# Side-chain replacements in a minibinder against a bacterial nucleotidyltransferase domain

The target is a bacterial polymerase beta nucleotidyltransferase domain-containing protein: MPFGLSETTVRTIHTIFQQHPAIDQVIIYGSRAKGNYKQGSDIDLTLIGDALTHDDLLQIMHEINESSIPYLVDLSIFHDISDPAVREHIQRRGCVFYQKIT

The starting design is an 87-residue minibinder: MSAETRREAREAIRELLSHPRAEGYSEDAQEWAAQIVENFYRRIDRAGGEPRLSESTIRLIKQAIRNDIPPEEAEGLAEIFDEVARR

Co-folded model of the target and the binder:
């Protein structure tokens, strides 16, 4: 089970992302990427894509909130992250969670 | 989480775990059901929603319980949650 997530959970989230062509890649970071997560740990995700807008972020969060995914998902757009410590952590410890097929 | 949403989440979880039929299920299943409930309250709070659970949210929580808890325990725990949420 990648990142301690069931195949159903991963597939549900991927299906949501597939409907948003501005997403080029999604990086998982935090405890699930490091491997020190608990069963109920949050899913920390950041979206990569030059065409992503704040409206995209809001719509994707809405779709996640309408799903039966049993985790709190923390979602951001990578290029909007201002904290350099957070950016460095993602770059060093993050893993590819989703990759758009072109 | 707002104080009101935290209070609602704690009350719902306490009622779930203290329900007479809950002791018939494994501690792991009970803990995960409680965690699912807490996670949905945290989701509502971040979205700025009302802490009183809507019918659609109750259905999503029950579905999450059914998806992630072994089938032999999932339906019973989902039914207990349904009773708690509708009080």
């Amino acid at each position: 089970m990648p990142f301690g997530l069931s195949e159903t959970t991963v597939r549900t989230i991927h299906t949501i992302f597939q409907q948003h062509p501005a997403i080029d890649q999604v990086i998982i970071y935090g405890s699930r990427a490091k491997g020190n997560y608990k069963q109920g740990s949050d899913i920390d995700l950041t979206l990569i894509g030059d065409a992503l807008t704040h409206d995209d972020l809001l719509q994707i969060m809405h779709e996640i909130n309408e799903s039966s995914i049993p985790y709190l998902v923390d979602l951001s757009i990578f290029h909007d992250i201002s904290d350099p410590a957070v950016r460095e952590h993602i770059q060093r410890r993050g893993c590819v969670f989703y990759q758009k097929i072109t | 989480m707002s104080a009101e949403t935290r209070r609602e989440a704690r009350e719902a979880i306490r009622e779930l775990l203290s329900h007479p039929r809950a002791e018939g299920y494994s501690e792991d299943a009970q803990e995960w059901a409680a965690q699912i409930v807490e996670n949905f309250y945290r989701r509502i709070d971040r979205a700025g929603g009302e802490p009183r659970l809507s019918e659609s949210t109750i259905r999503l929580i029950k579905q999450a319980i059914r998806n992630d808890i072994p089938p032999e325990e999932a339906e019973g725990l989902a039914e207990i949650f349904d009773e708690v949420a509708r009080r």

The site consists mostly of two target loops, one carrying Q39, G40 and D42, the other running from S67 to L72 just after helical N65 and E66. Helices 2 and 3 of the binder lie against it. All structures and binding outcomes here are computed, not measured. Each variant is made from, and compared with, the working design, meaning the best so far.

## R43H/D68W

Binder R43, on helix 2, hydrogen-bonds to the backbone of target N65, S67 and I69. Binder D68, on helix 3, grazes target S6, P70 and Y71. The R43H/D68W variant loses much of its predicted affinity.

It has no reliable placement on the target. Histidine is probably too short to reproduce arginine's bonds, although the bulky tryptophan may also contribute.

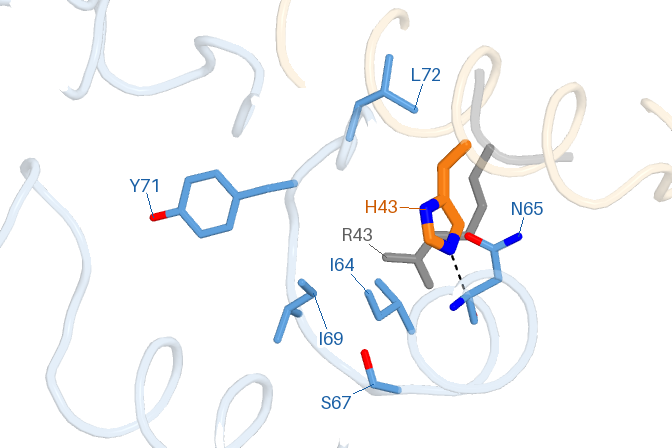
R43H near target N65, S67 and I69, with the old side chain gray, the new one orange and target residues blue. Here and below, any dashes link polar atoms that lie close in one sampled model; the text counts only contacts that most of the models share.

## F40Y/R42Y/Q63Y

Binder F40 and Q63 rest against target S68, while binder R42 forms a salt bridge with target D42 and touches L72. Carrying three tyrosines here, the binder is probably far weaker than the working design.

Its position becomes uncertain. Losing the charge pair is one plausible cause, and crowding around target S68 is another.

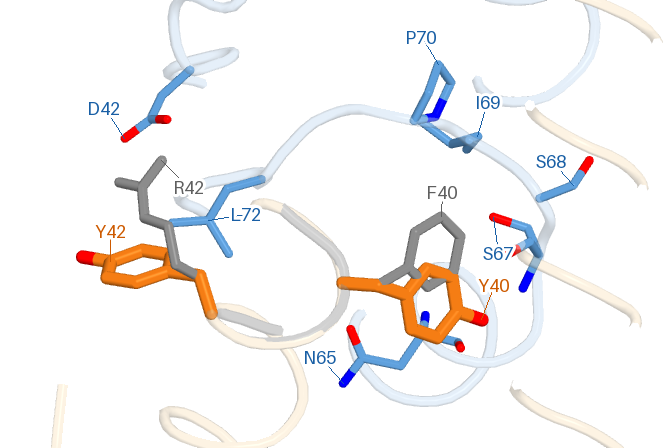
F40Y/R42Y overlaid on the earlier design's pose, near target D42, S68 and L72.

## R46K/Q63E

Binder R46, on helix 2, leans on target L72, and binder Q63, on helix 3, on target S68. In this mutant, predicted binding is roughly preserved, and the working design stays unchanged.

The lysine only brushes L72, while the glutamate still meets S68. Both positions seem to tolerate similarly shaped side chains.

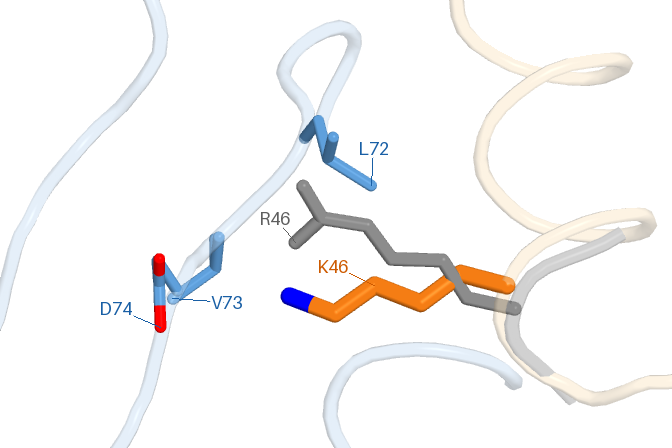
R46K beside target L72, V73 and D74.

## R42Q/R43Y/L60I

Binder R42 and R43 supply the salt bridge and backbone bonds, and L60, on helix 3, covers target E66, S67 and S68. This variant is predicted to underperform the working design by a wide margin.

No dependable bound arrangement emerges. Removing both arginines likely costs too much polar contact, though the isoleucine's share is unknown.

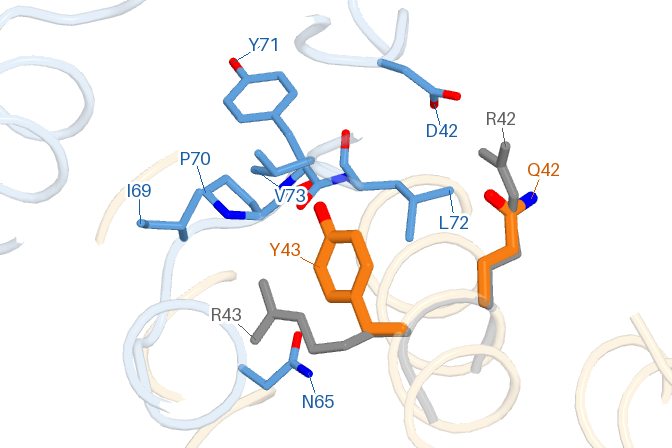
R43Y/R42Q superimposed on the earlier design's pose, with target D42, N65 and I69.

## S56R/L60R

On binder helix 3, S56 has no lasting target contact, while L60 lies along target E66 to S68. Evaluated against the target, S56R/L60R shows a loss in computed affinity.

Binder R56 skims target E66. Binder R60 forms a salt bridge with E66, hydrogen-bonds to its backbone and uses its own backbone to bond with target S68. These favorable-looking contacts do not explain the loss.

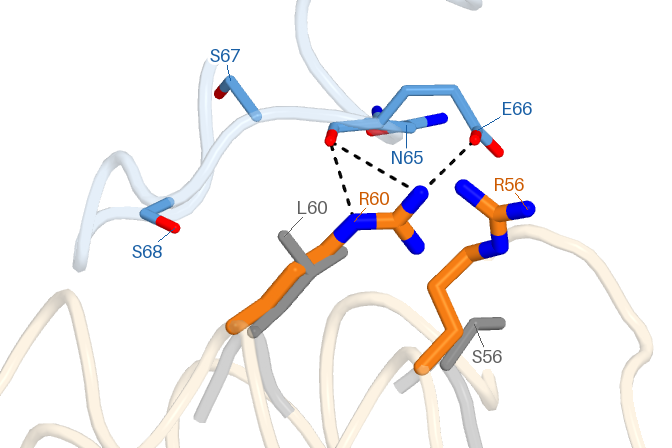
L60R/S56R near target E66, S67 and S68.

## I36M/R43W/A64S

Binder I36 sits against target P70, binder A64 against target S68, and binder R43 holds the target backbone. Modeling suggests that, with these replacements, the binder loses a great deal of affinity.

The complex is too uncertain to assign contacts. A rigid indole with a single donor probably cannot stand in for arginine, but the other replacements may matter too.

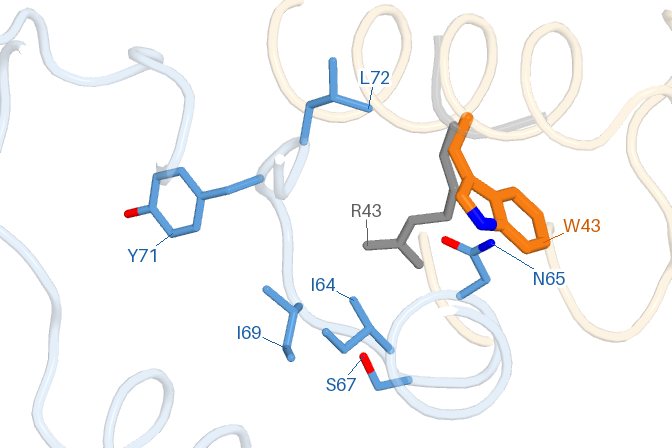
R43W laid onto the earlier design's pose, among target N65, S67 and I69.

## R42Q/L60H

Binder R42 pairs with target D42, and binder L60 contacts target E66 to S68. The R42Q/L60H variant is predicted to lose affinity.

Its binding mode is unresolved. Neutral glutamine cannot keep the salt bridge, a possible explanation that cannot be separated from the histidine's effect.

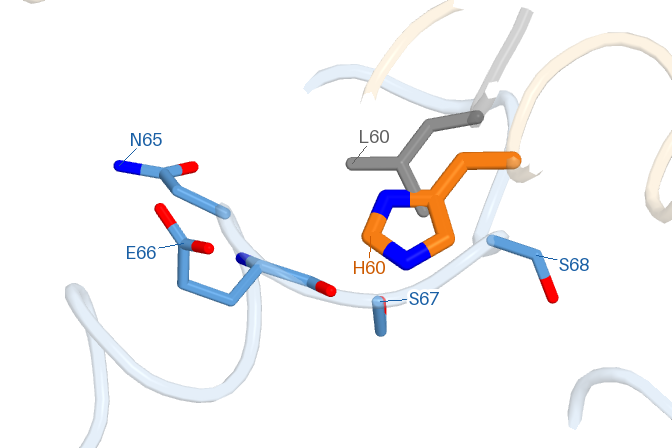
L60H beside target N65 through S68.

## R43M/L60E

Binder R43 bonds to the target backbone around S67, and binder L60 touches target E66 nearby. Carrying R43M/L60E, the binder is expected to be much weaker than the working design.

It finds no convincing placement. Methionine's side chain donates no hydrogen bonds, and the glutamate may repel target E66.

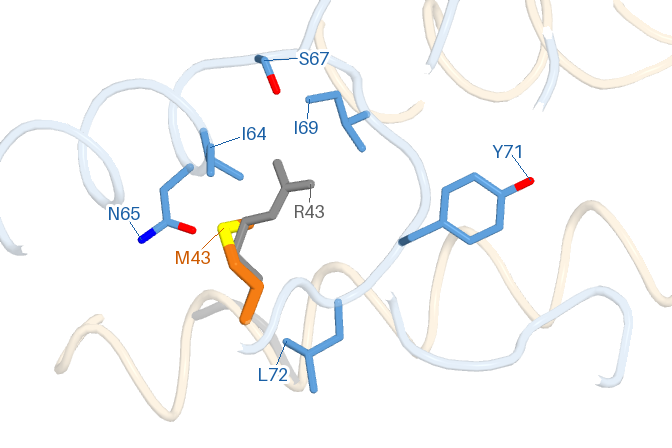
R43M placed on the earlier design's pose, near target N65, S67 and I69.

## W32I/S54T/L60R

Binder W32, on helix 2, spans target Q39, G40, P70 and Y71. The binder's loop residue S54 makes no persistent contact, and its L60 meets target E66 to S68. In this mutant, modeled binding is greatly diminished.

The new contacts cannot be trusted. Isoleucine is probably too small to bridge both target loops, although L60R also appears in an earlier weakened variant.

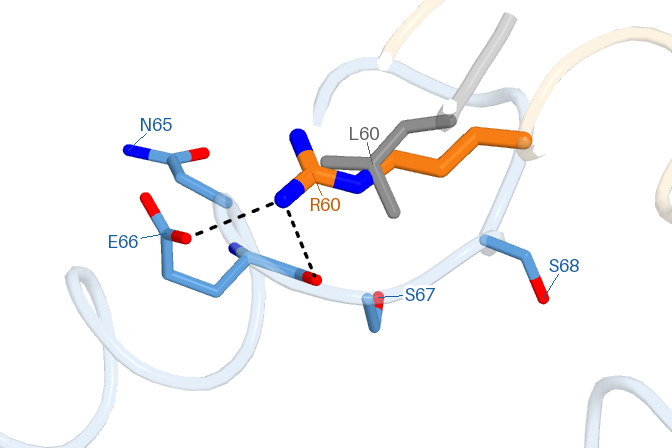
L60R next to target N65 through S68.

## R42M/A64S

Binder R42 engages target D42 and L72, while binder A64 abuts target S68. This variant is predicted to underperform the working design.

Its placement is doubtful. Methionine offers a nonpolar chain for L72 but no charge for D42, which again suggests the salt bridge matters. The serine's effect is not isolated.

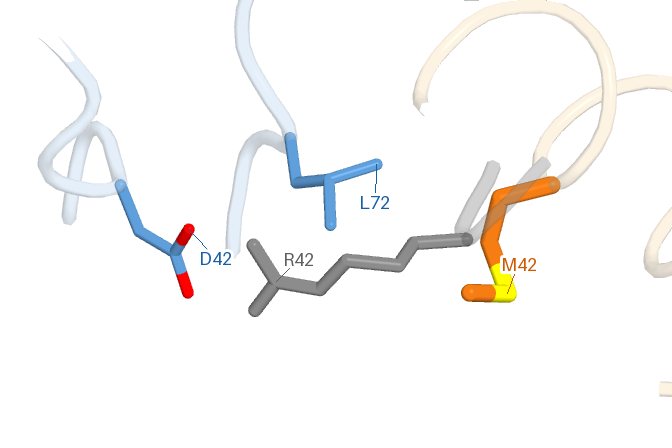
R42M with target D42 and L72.

## S56E/D68E

Binder S56 has no steady partner, and binder D68 makes only glancing contact with target S6, P70 and Y71. Evaluated against the target, S56E/D68E shows a large gain in computed affinity and becomes the working design.

Binder E68 hydrogen-bonds to target S6 and T9 and rests on P70, while binder E56 remains unengaged. Target P70 also gains contact with binder F40 and loses it with binder W32. Glutamate's extra methylene likely brings the carboxylate within reach of both hydroxyls, though neither replacement is tested alone.

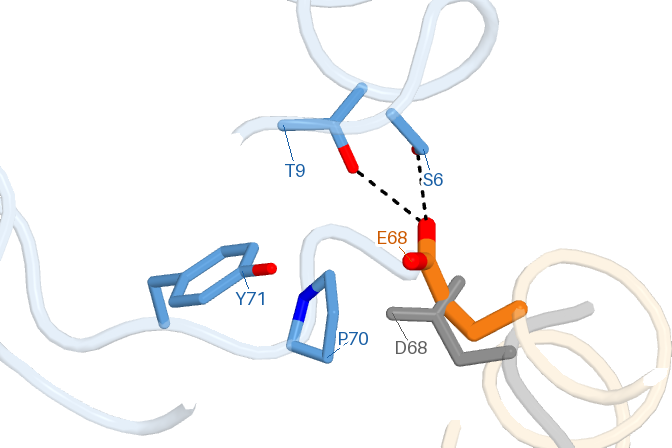
D68E near target S6, T9, P70 and Y71.

## N67I/E68D

Binder N67 touches target T8 and hydrogen-bonds to target S68, while binder E68 bonds to target S6 and T9. Modeling suggests that, upon N67I/E68D, affinity falls sharply.

No well-defined complex results. Shortening the acid fits the argument about reach, but isoleucine also removes a hydrogen-bonding group.

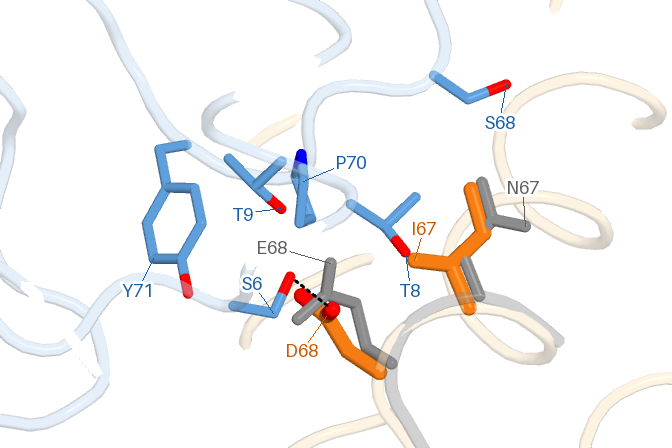
E68D/N67I with target S6, T8, T9 and S68.

## A22M/L60K/N67D

The binder's loop residue A22 has no stable target contact, its L60 covers target E66 to S68, and its N67 meets target T8 and S68. The A22M/L60K/N67D variant gains predicted affinity, and all three replacements join the working design.

Binder K60 hydrogen-bonds to the backbone of target N65 and still touches E66 and S68. Binder D67 keeps only the T8 contact, and M22 stays unengaged. Binder W32 and A64 now meet target P70, and binder R43 meets target L72. The lysine's bond or a snugger overall fit may be responsible. Positive charge alone seems insufficient, given the L60R variants.

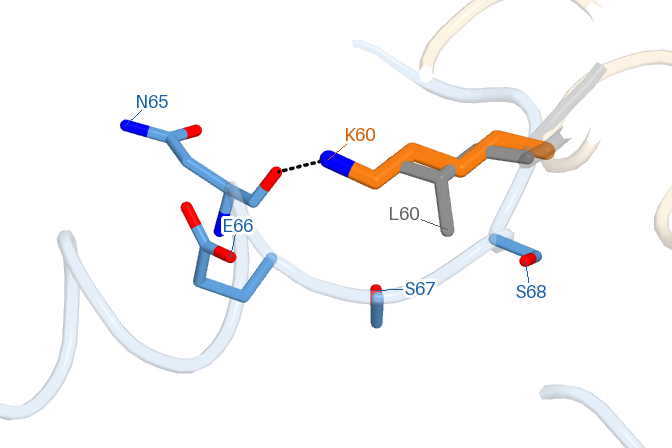
L60K beside target N65, E66 and S68.

## F40N/R42T

Binder F40 now lies across target S68, I69 and P70, and binder R42 still pairs with target D42. Carrying F40N/R42T, the binder is predicted to be far weaker than the working design.

Binder N40 makes no sustained contact, and T42 keeps only target L72. Neighboring bonds shift: binder R43 and E68 gain bonds to target Y71, but R43 releases target N65, and binder Q35 and N39 release target G40. The new contacts apparently cannot offset the lost aromatic surface and salt bridge.

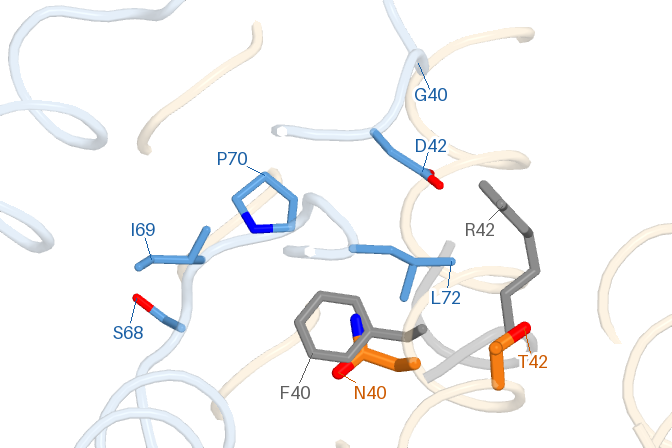
R42T/F40N near target D42, S68, P70 and L72.

## W32T/R43H

Binder W32 bridges the two target loops, and binder R43 bonds to the backbone of target N65, S67 and I69. In this mutant, predicted binding is severely diminished.

The bound geometry is unreliable. Both new side chains are shorter, so two separate anchors may be lost together.

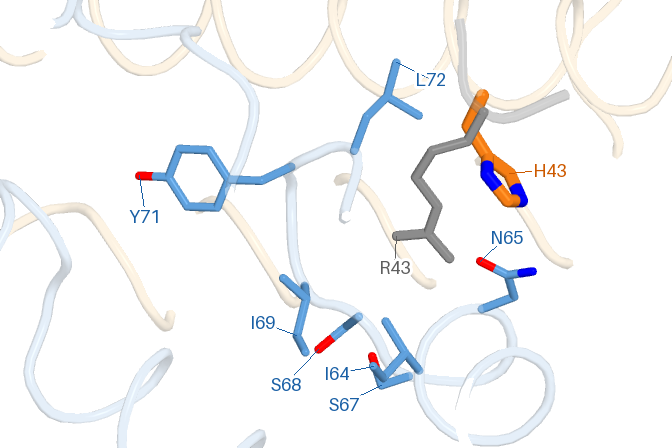
R43H among target N65, S67, I69 and L72.

## W32N/I36V

Binder W32 covers target Q39, G40, P70 and Y71, and binder I36, one turn along, shares P70. This variant is expected to underperform the working design in binding.

Binder V36 still reaches P70, but N32 makes only a hydrogen bond to target Q39, and binder N39 loses its bond to the target G40 backbone. A small amide probably cannot replace the broad indole surface.

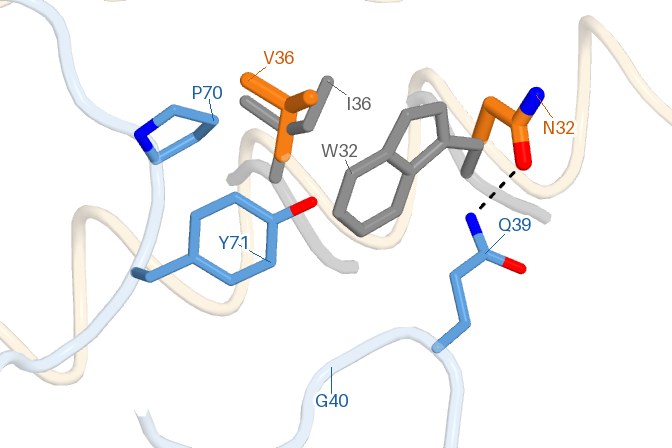
W32N/I36V with target Q39, G40, P70 and Y71.

## What this target wants from a binder

The best design carries A22M/S56E/L60K/N67D/D68E. It is predicted to bind far better than the start, with a confidently modeled interface.

Its sequence is: MSAETRREAREAIRELLSHPRMEGYSEDAQEWAAQIVENFYRRIDRAGGEPRLSEETIRKIKQAIRDEIPPEEAEGLAEIFDEVARR

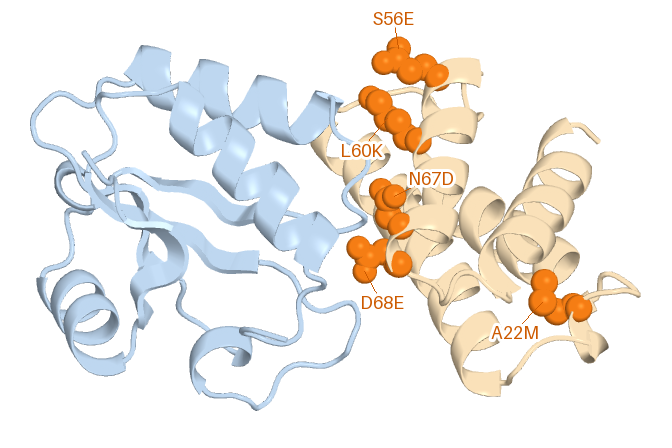
The final complex, with the target pale blue, the binder pale orange and side chains that differ from the start as orange spheres.

On binder helix 2, the predictions favor R43 for bonding to the target backbone and R42 for pairing with target D42. They also favor aromatic W32 and F40 around target P70. Binder positions 46 and 63 appear to accept conservative replacements.

On helix 3, they favor a glutamate at 68 long enough to reach target S6 and T9, and lysine at 60 near target N65, accompanied by D67. Binder M22 and E56 have no demonstrated benefit of their own, and E56 sits close to the like-charged target E66.

The predictions argue against replacing R42 or R43, shrinking the aromatics or shortening E68. Because every variant combines replacements, these preferences for individual positions remain inferences.